# A nanobody against the ATP synthase epsilon chain of Fusobacterium

The target was the epsilon chain of Fusobacterium ATP synthase, or possibly one domain of it. Its site consisted of strands and adjoining loops, with hydrophobic, polar and charged side chains. All structures and binding effects described here were computed, not measured.

Target sequence: MATSFMVKVVTPTKVVLEQEADFLLVRTTEGDMGILGNHFPLVAALADGQMKIRKDKREKFFRVEGGFIEISNNQVTILSNQAYPQEERVI

Starting nanobody: QLQLVESGGGLVQAGGSLRLSCTASGSAAETGWFRQGPGKEREFVAVIWVSLGRTYYVDSVKGRFTISRDNAKNTLYLQMNSLKSEDTAVYYCAALPYSRGGRAYWGKGTRVTVSS

Predicted structure:
């Protein structure tokens, strides 16, 4: 059973995204990182790149430009200078 | 390279207040505070975006903590009011430089102990 977790993406102007996910893929300064539910805690710096968030059969793609990702207590917070949607698809 | 120096930590009674400072050797587009309690993982506390002054806080500190910045001094502040024992932690400031794709920078931390 896939465990969901909350994802929140915050920029200086607004909360760009706040939804549950089964899977999150982000680009960190150390490489791409895939996140599933109940991931161990961490903080990492983000590189410019694409983020993919999946819930059930729907995937959404965002451009994310720098910032931080924080994982704790089955929640993910992304703090970025700019983030915006690109595409969506049903798998 | 960007250097960050925290100060202002100490021992304070529950219900008390404390102000943390973080002085940076250069400018950054995004700065914030994180903390790590004994035996725990590091967690987000507050962030301020320099260009717009927008702030964002973890729910557990909303209404009690205020992040601010003096751009002329390259100094980030965290005003902590109504402190609780669960706020006991080493507090770290963090920054990204204005150049994109750069490394995040962390200070060495300043310890805050809240006694009951």
């Amino acid at each position: 059973m896939a465990t969901s977790f909350m994802v929140k993406v915050v920029t200086p102007t607004k909360v760009v995204l706040e939804q549950e996910a089964d899977f999150l893929l982000v680009r960190t300064t150390e490489g791409d990182m895939g996140i599933l539910g109940n991931h161990f805690p961490l903080v990492a710096a983000l590189a410019d790149g694409q983020m993919k968030i999946r819930k059930d059969k729907r995937e959404k793609f965002f451009r994310v430009e720098g910032g931080f990702i924080e994982i704790s207590n089955n929640q993910v917070t992304i703090l970025s200078n700019q983030a915006y949607p690109q595409e969506e698809r049903v798998i | 390279q960007l250097q960050l120096v925290e100060s202002g930590g100490g021992l304070v009674q529950a219900g008390g207040s404390l102000r943390l400072s973080c002085t940076a050797s250069g400018s950054a587009a995004e700065t914030g505070w994180f903390r790590q309690g004994p035996g725990k993982e590091r967690e987000f506390v507050a962030v301020i975006w320099v260009s717009l002054g927008r702030t964002y806080y973890v729910d557990s500190v909303k209404g009690r903590f205020t992040i601010s910045r003096d751009n002329a001094k390259n100094t980030l502040y965290l005003q902590m009011n109504s402190l609780k024992s669960e706020d006991t932690a080493v507090y770290y400031c963090a920054a990204l430089p204005y150049s994109r794709g750069g490394r995040a920078y962390w200070g060495k931390g300043t310890r805050v102990t809240v006694s009951s």

Numbering ran sequentially along each chain, without an antibody scheme. Each candidate carried one substitution in the best design so far.

## CDR3 and the acidic edge

The first candidate carried R100→N in CDR3, the binder's third antigen-binding loop. The arginine had rested against target D48 and formed a salt bridge with E65. Predicted binding stayed about level, and R100 was retained. The asparagine still touched D48 and hydrogen-bonded to it through its own backbone, while contacts shifted elsewhere. These changes may have offset the missing salt bridge.

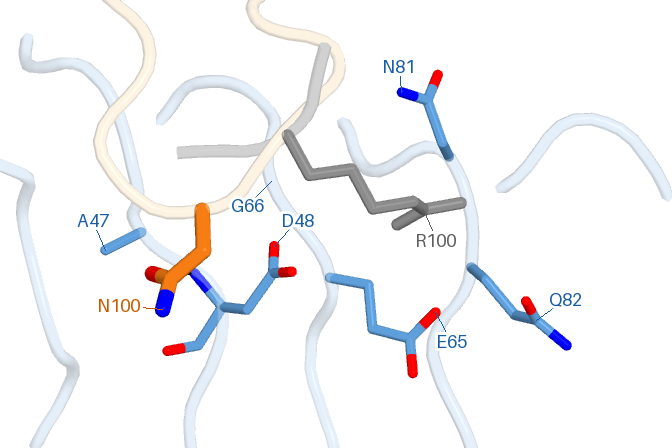
R100→N near target D48 and E65, with the old side chain gray, the new one orange and target residues blue. Each close-up shows one of several predicted models, with close polar atoms joined by dashes; the text counts only contacts that most of the models share.

## CDR2 and the surface around target V10 and P12

W49→Q replaced a CDR2 tryptophan that lay across target V10, T11, P12, L79, S80 and N81, hydrogen-bonding to N81 and the S80 backbone. The substitution seemed unfavorable to modelled binding and was dropped. No reliable pose emerged. Glutamine can form hydrogen bonds, but probably could not cover both target segments as the indole ring had.

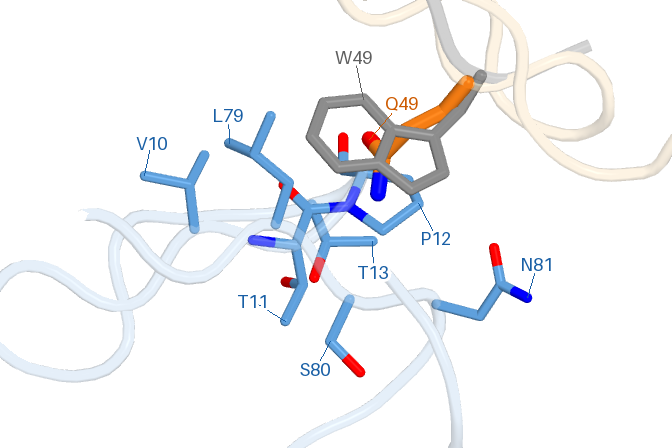
W49→Q laid onto the earlier design's pose, near target V10, P12 and S80.

Y56→K, at the far end of CDR2, changed a tyrosine that hydrogen-bonded to target K8 and leaned on V10 and L79. The predicted consequence was a loss of binding, so Y56 stayed. The new contacts were uncertain, but lysine plausibly suffered from lacking a ring and bringing a positive charge near K8.

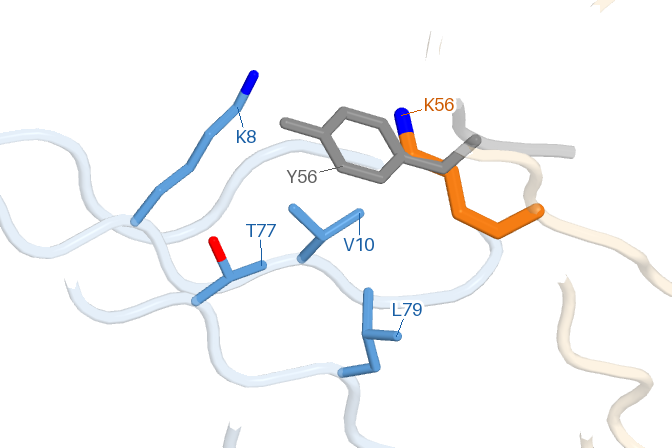
Y56→K beside target K8, V10 and L79.

R54→S shortened a CDR2 side chain that touched target P12. The complex was predicted to be tighter than with the best design so far, and S54 was carried forward. Serine kept the contact and added a hydrogen bond to the P12 backbone. A hydroxyl on a short side chain can make such a bond with little loss of freedom, which may explain the gain.

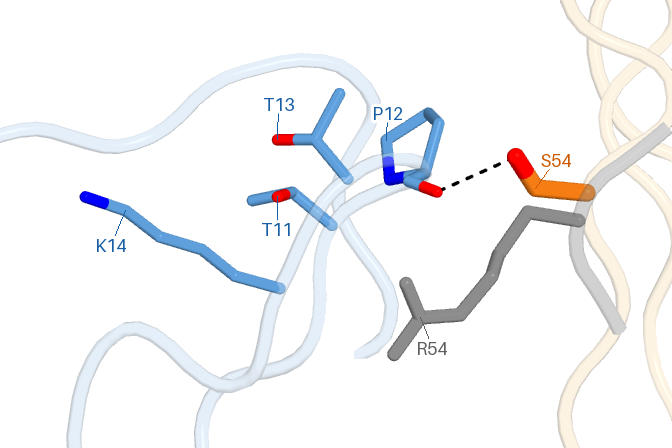
R54→S beside target T11, P12, T13 and K14.

Y56→F removed only the hydroxyl from the tyrosine that met target K8, V10 and L79. Computed binding moved downward, and the candidate was set aside. Phenylalanine preserved the V10 and L79 contacts but lost the bond to K8, suggesting that this bond mattered. An added contact between binder R100 and target D48 did not compensate.

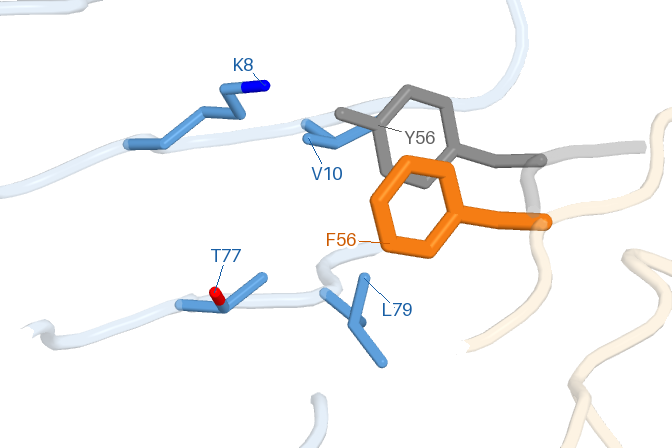
Y56→F beside target K8, V10 and L79.

W49→F put a single ring where the indole had spanned target V10 to P12 and L79 to N81. It appeared unfavorable to predicted binding and was not kept. The binder's placement was uncertain, though a smaller ring with no hydrogen-bond donor offered a likely explanation.

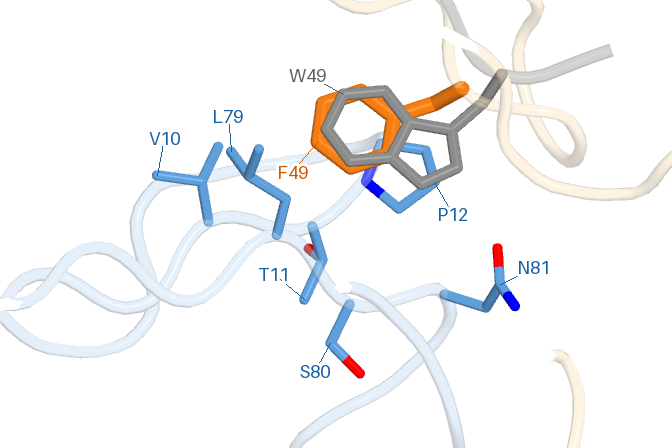
W49→F laid onto the earlier design's pose, near target P12, L79 and N81.

Y56→L exchanged the tyrosine against target K8, V10 and L79 for a branched aliphatic residue. A large loss of binding was predicted, and tyrosine remained. No dependable arrangement was obtained. Since phenylalanine had cost less, the flat ring probably contributed alongside the hydroxyl.

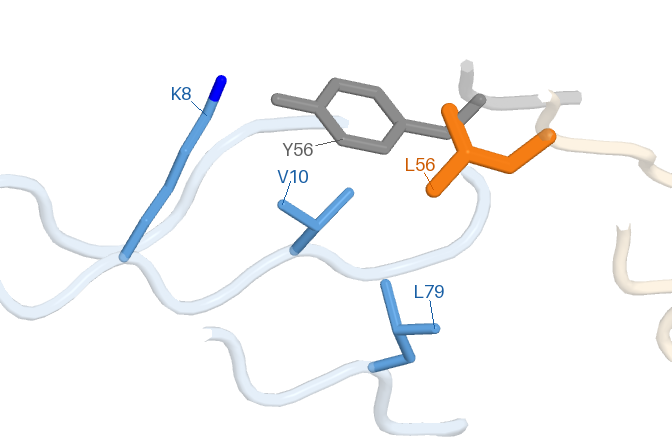
Y56→L beside target K8, V10 and L79.

## The face around target F68 and L79

A104→Y enlarged a residue late in CDR3 whose methyl group touched target F68. The complex was expected to be looser, so A104 stayed. The tyrosine's contacts could not be established, but its bulk may have crowded the packing around F68.

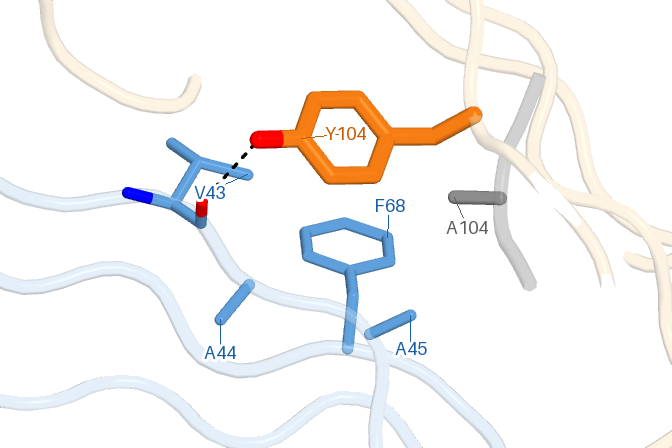
A104→Y near target V43, A45 and F68.

W49→Y offered a phenol in place of the indole that covered target P12 and L79 and bonded to S80 and N81. Predicted binding declined, and the substitution was discarded. The pose was unresolved. Aromaticity and a hydrogen-bond donor together were apparently insufficient without tryptophan's size and geometry.

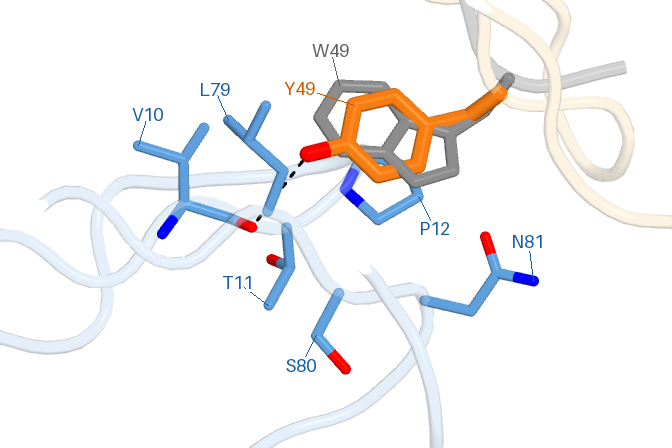
W49→Y near target P12, L79, S80 and N81.

W49→V placed a small, branched residue where tryptophan had reached from target V10 to L79 and their neighbors. This seemed strongly unfavorable to computed binding and was rejected. The model gave no trustworthy contacts, but valine presumably could replace neither the broad packing nor the hydrogen bonds.

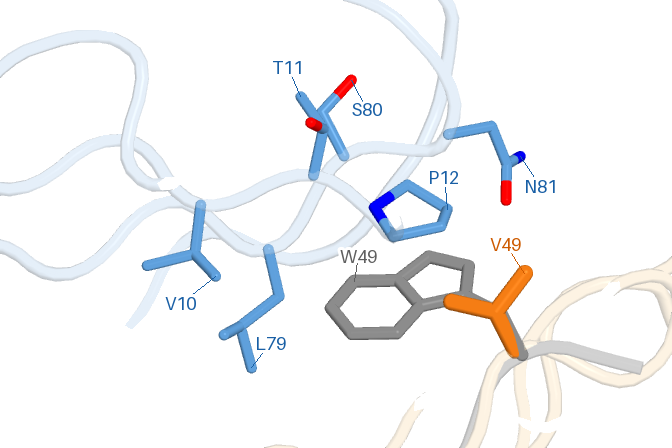
W49→V laid onto the earlier design's pose, near target V10, P12 and L79.

A94→W, at the base of CDR3, replaced another alanine lying against target F68. The predicted result was a loss of binding, and A94 was retained. The complex could not be modelled with confidence. As at binder position 104, there may have been too little room for a large ring.

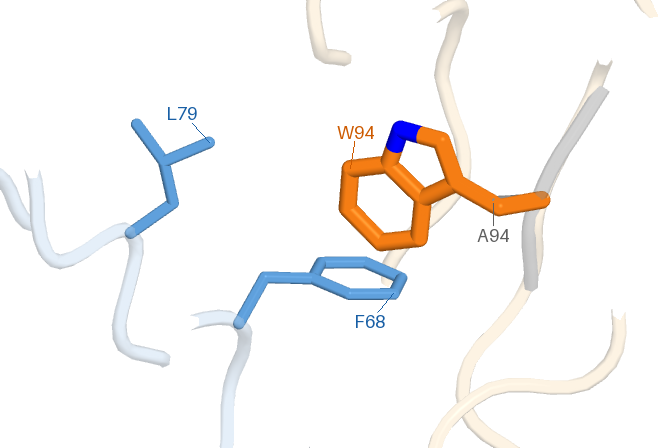
A94→W laid onto the earlier design's pose, near target F68 and L79.

W49→S left a small hydroxyl side chain where the indole had covered target V10 to P12 and L79 to N81. The modelled complex was likely looser than with the best design so far, which stood unchanged. No clear pose resulted, and lost contact surface was again the probable cause.

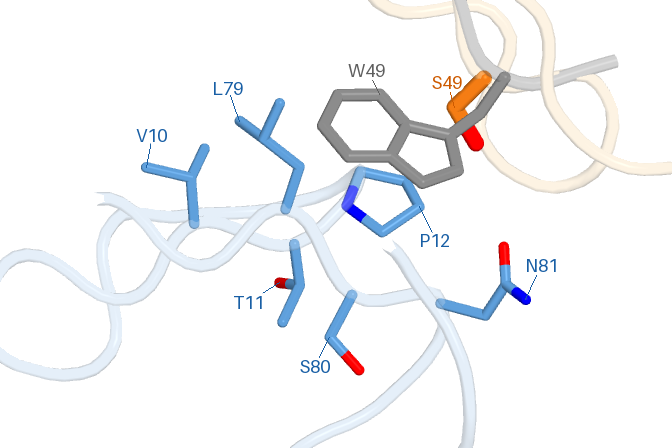
W49→S laid onto the earlier design's pose, near target P12, S80 and N81.

W49→L substituted a sizeable aliphatic group for the tryptophan on those same two target segments. Predicted binding fell sharply, and W49 stayed. Leucine's placement was uncertain. Both aliphatic replacements had fared worse than the polar or aromatic ones, suggesting that hydrophobicity alone did not satisfy this partly polar surface.

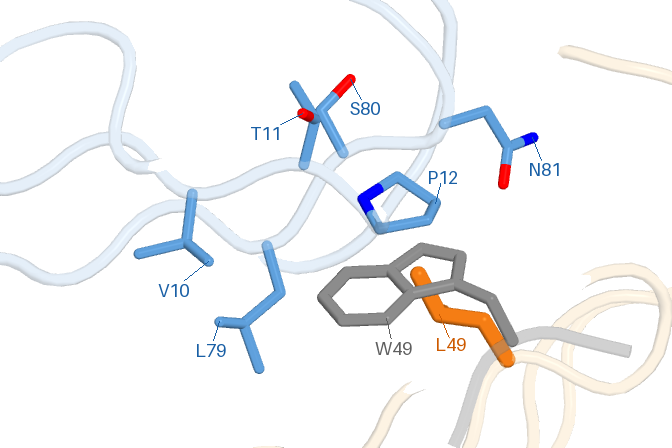
W49→L near target V10, P12, L79 and N81.

## CDR1 and its neighboring loops

T31→M changed a CDR1 residue that had no persistent contact with the target. It appeared strongly favorable to predicted binding, and M31 joined S54 in the best design so far. Methionine made no lasting contact either, and binder A104 lost its contact with target F68. The contacts did not explain the gain, although better packing within the nanobody was one possibility.

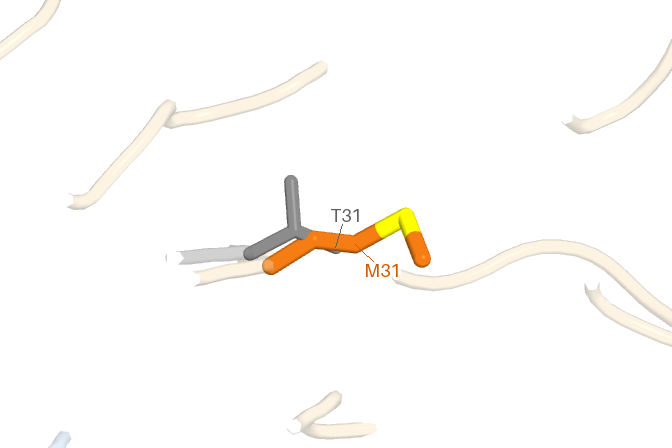
T31→M, with no target residue close enough to be drawn.

E30→A trimmed the adjacent CDR1 glutamate, which had rested on target F68. The computed consequence was a large loss of binding, so E30 was kept. Alanine only grazed target N81. Binder A104 and W106 gained contact with F68, but binder W49 lost its packing against S80 and N81 and its bond to the S80 backbone. Glutamate may therefore have both covered F68 and helped seat the tryptophan.

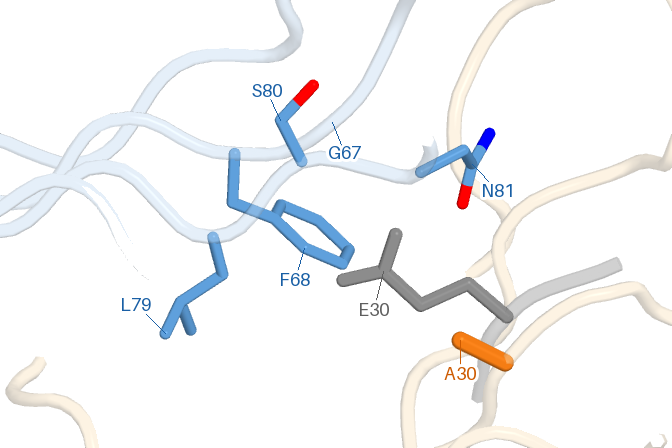
E30→A near target F68, S80 and N81.

W49→F was then tried with M31 present, where tryptophan still touched both target segments and bonded to the S80 backbone. The complex was predicted to be much looser, and the candidate was dropped. Again no reliable pose emerged. Whatever methionine contributed, it evidently had not relieved the need for the indole.

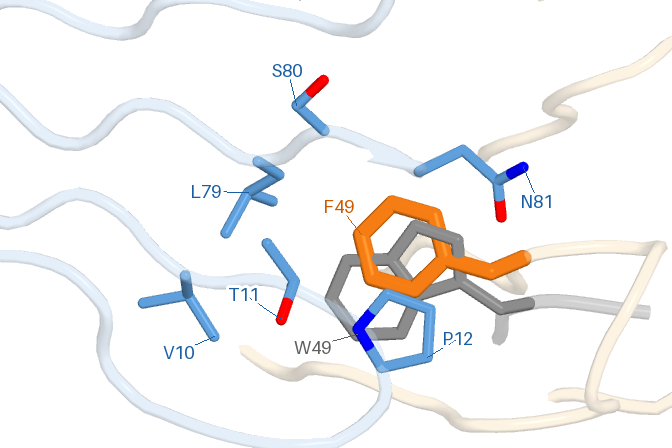
W49→F near target V10, P12, L79 and S80.

G102→Q added a side chain to a CDR3 glycine that only brushed target T29. Predicted binding moved upward, and Q102 was kept. Glutamine made just glancing contact with target T29 and A45, while binder V47 gained packing against target F68, and binder R100 against target E65. The benefit may have been indirect, through a change in loop shape or seating.

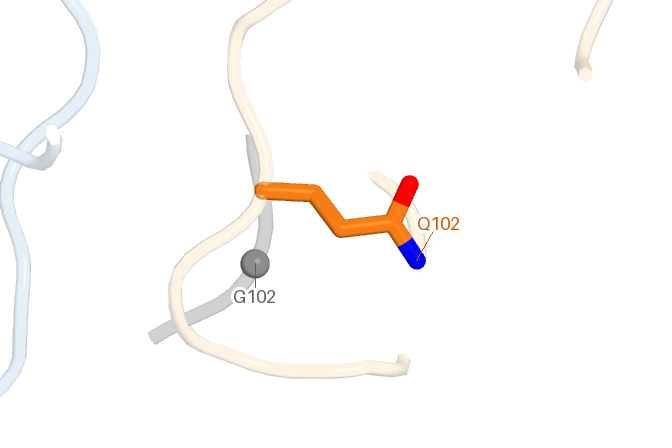
G102→Q, with no target residue close enough to be drawn.

## The interface as a whole

The best design overall carried T31→M/R54→S/G102→Q. Its predicted binding was far better than that of the start, and its interface was modelled with confidence.

Final nanobody: QLQLVESGGGLVQAGGSLRLSCTASGSAAEMGWFRQGPGKEREFVAVIWVSLGSTYYVDSVKGRFTISRDNAKNTLYLQMNSLKSEDTAVYYCAALPYSRGQRAYWGKGTRVTVSS

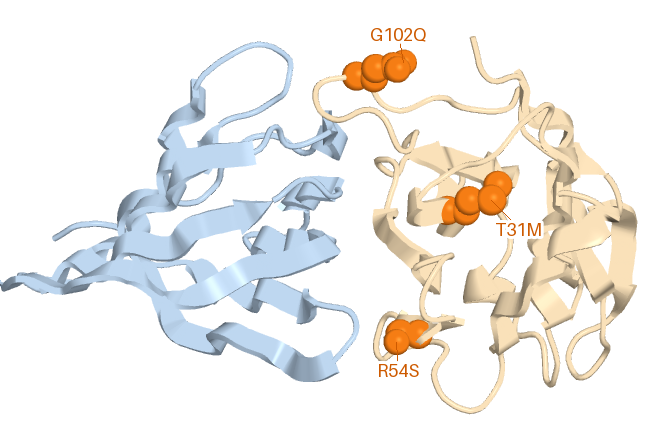
The final complex, with the target pale blue, the binder pale orange and side chains that differ from the start as orange spheres.

The predictions favored a binder that combined close packing with well-placed hydrogen bonds. They called for tryptophan at 49, spanning target V10 to P12 and L79 to N81, and tyrosine at 56, with its ring on target V10 and its hydroxyl bonded to K8. Glutamate was preferred to alanine at 30, against target F68, and serine to arginine at 54, beside the target's P12 backbone. Methionine at 31 and glutamine at 102 were favored despite little or no direct contact, while position 100 accepted arginine or asparagine. Binder F34, F44, V47, L96 and W106 supplied further hydrophobic packing but were never varied. The changes to avoid, by these predictions, were replacing W49 or Y56, especially with branched aliphatic residues, trimming E30 to alanine, and putting large aromatic rings at binder positions 94 or 104.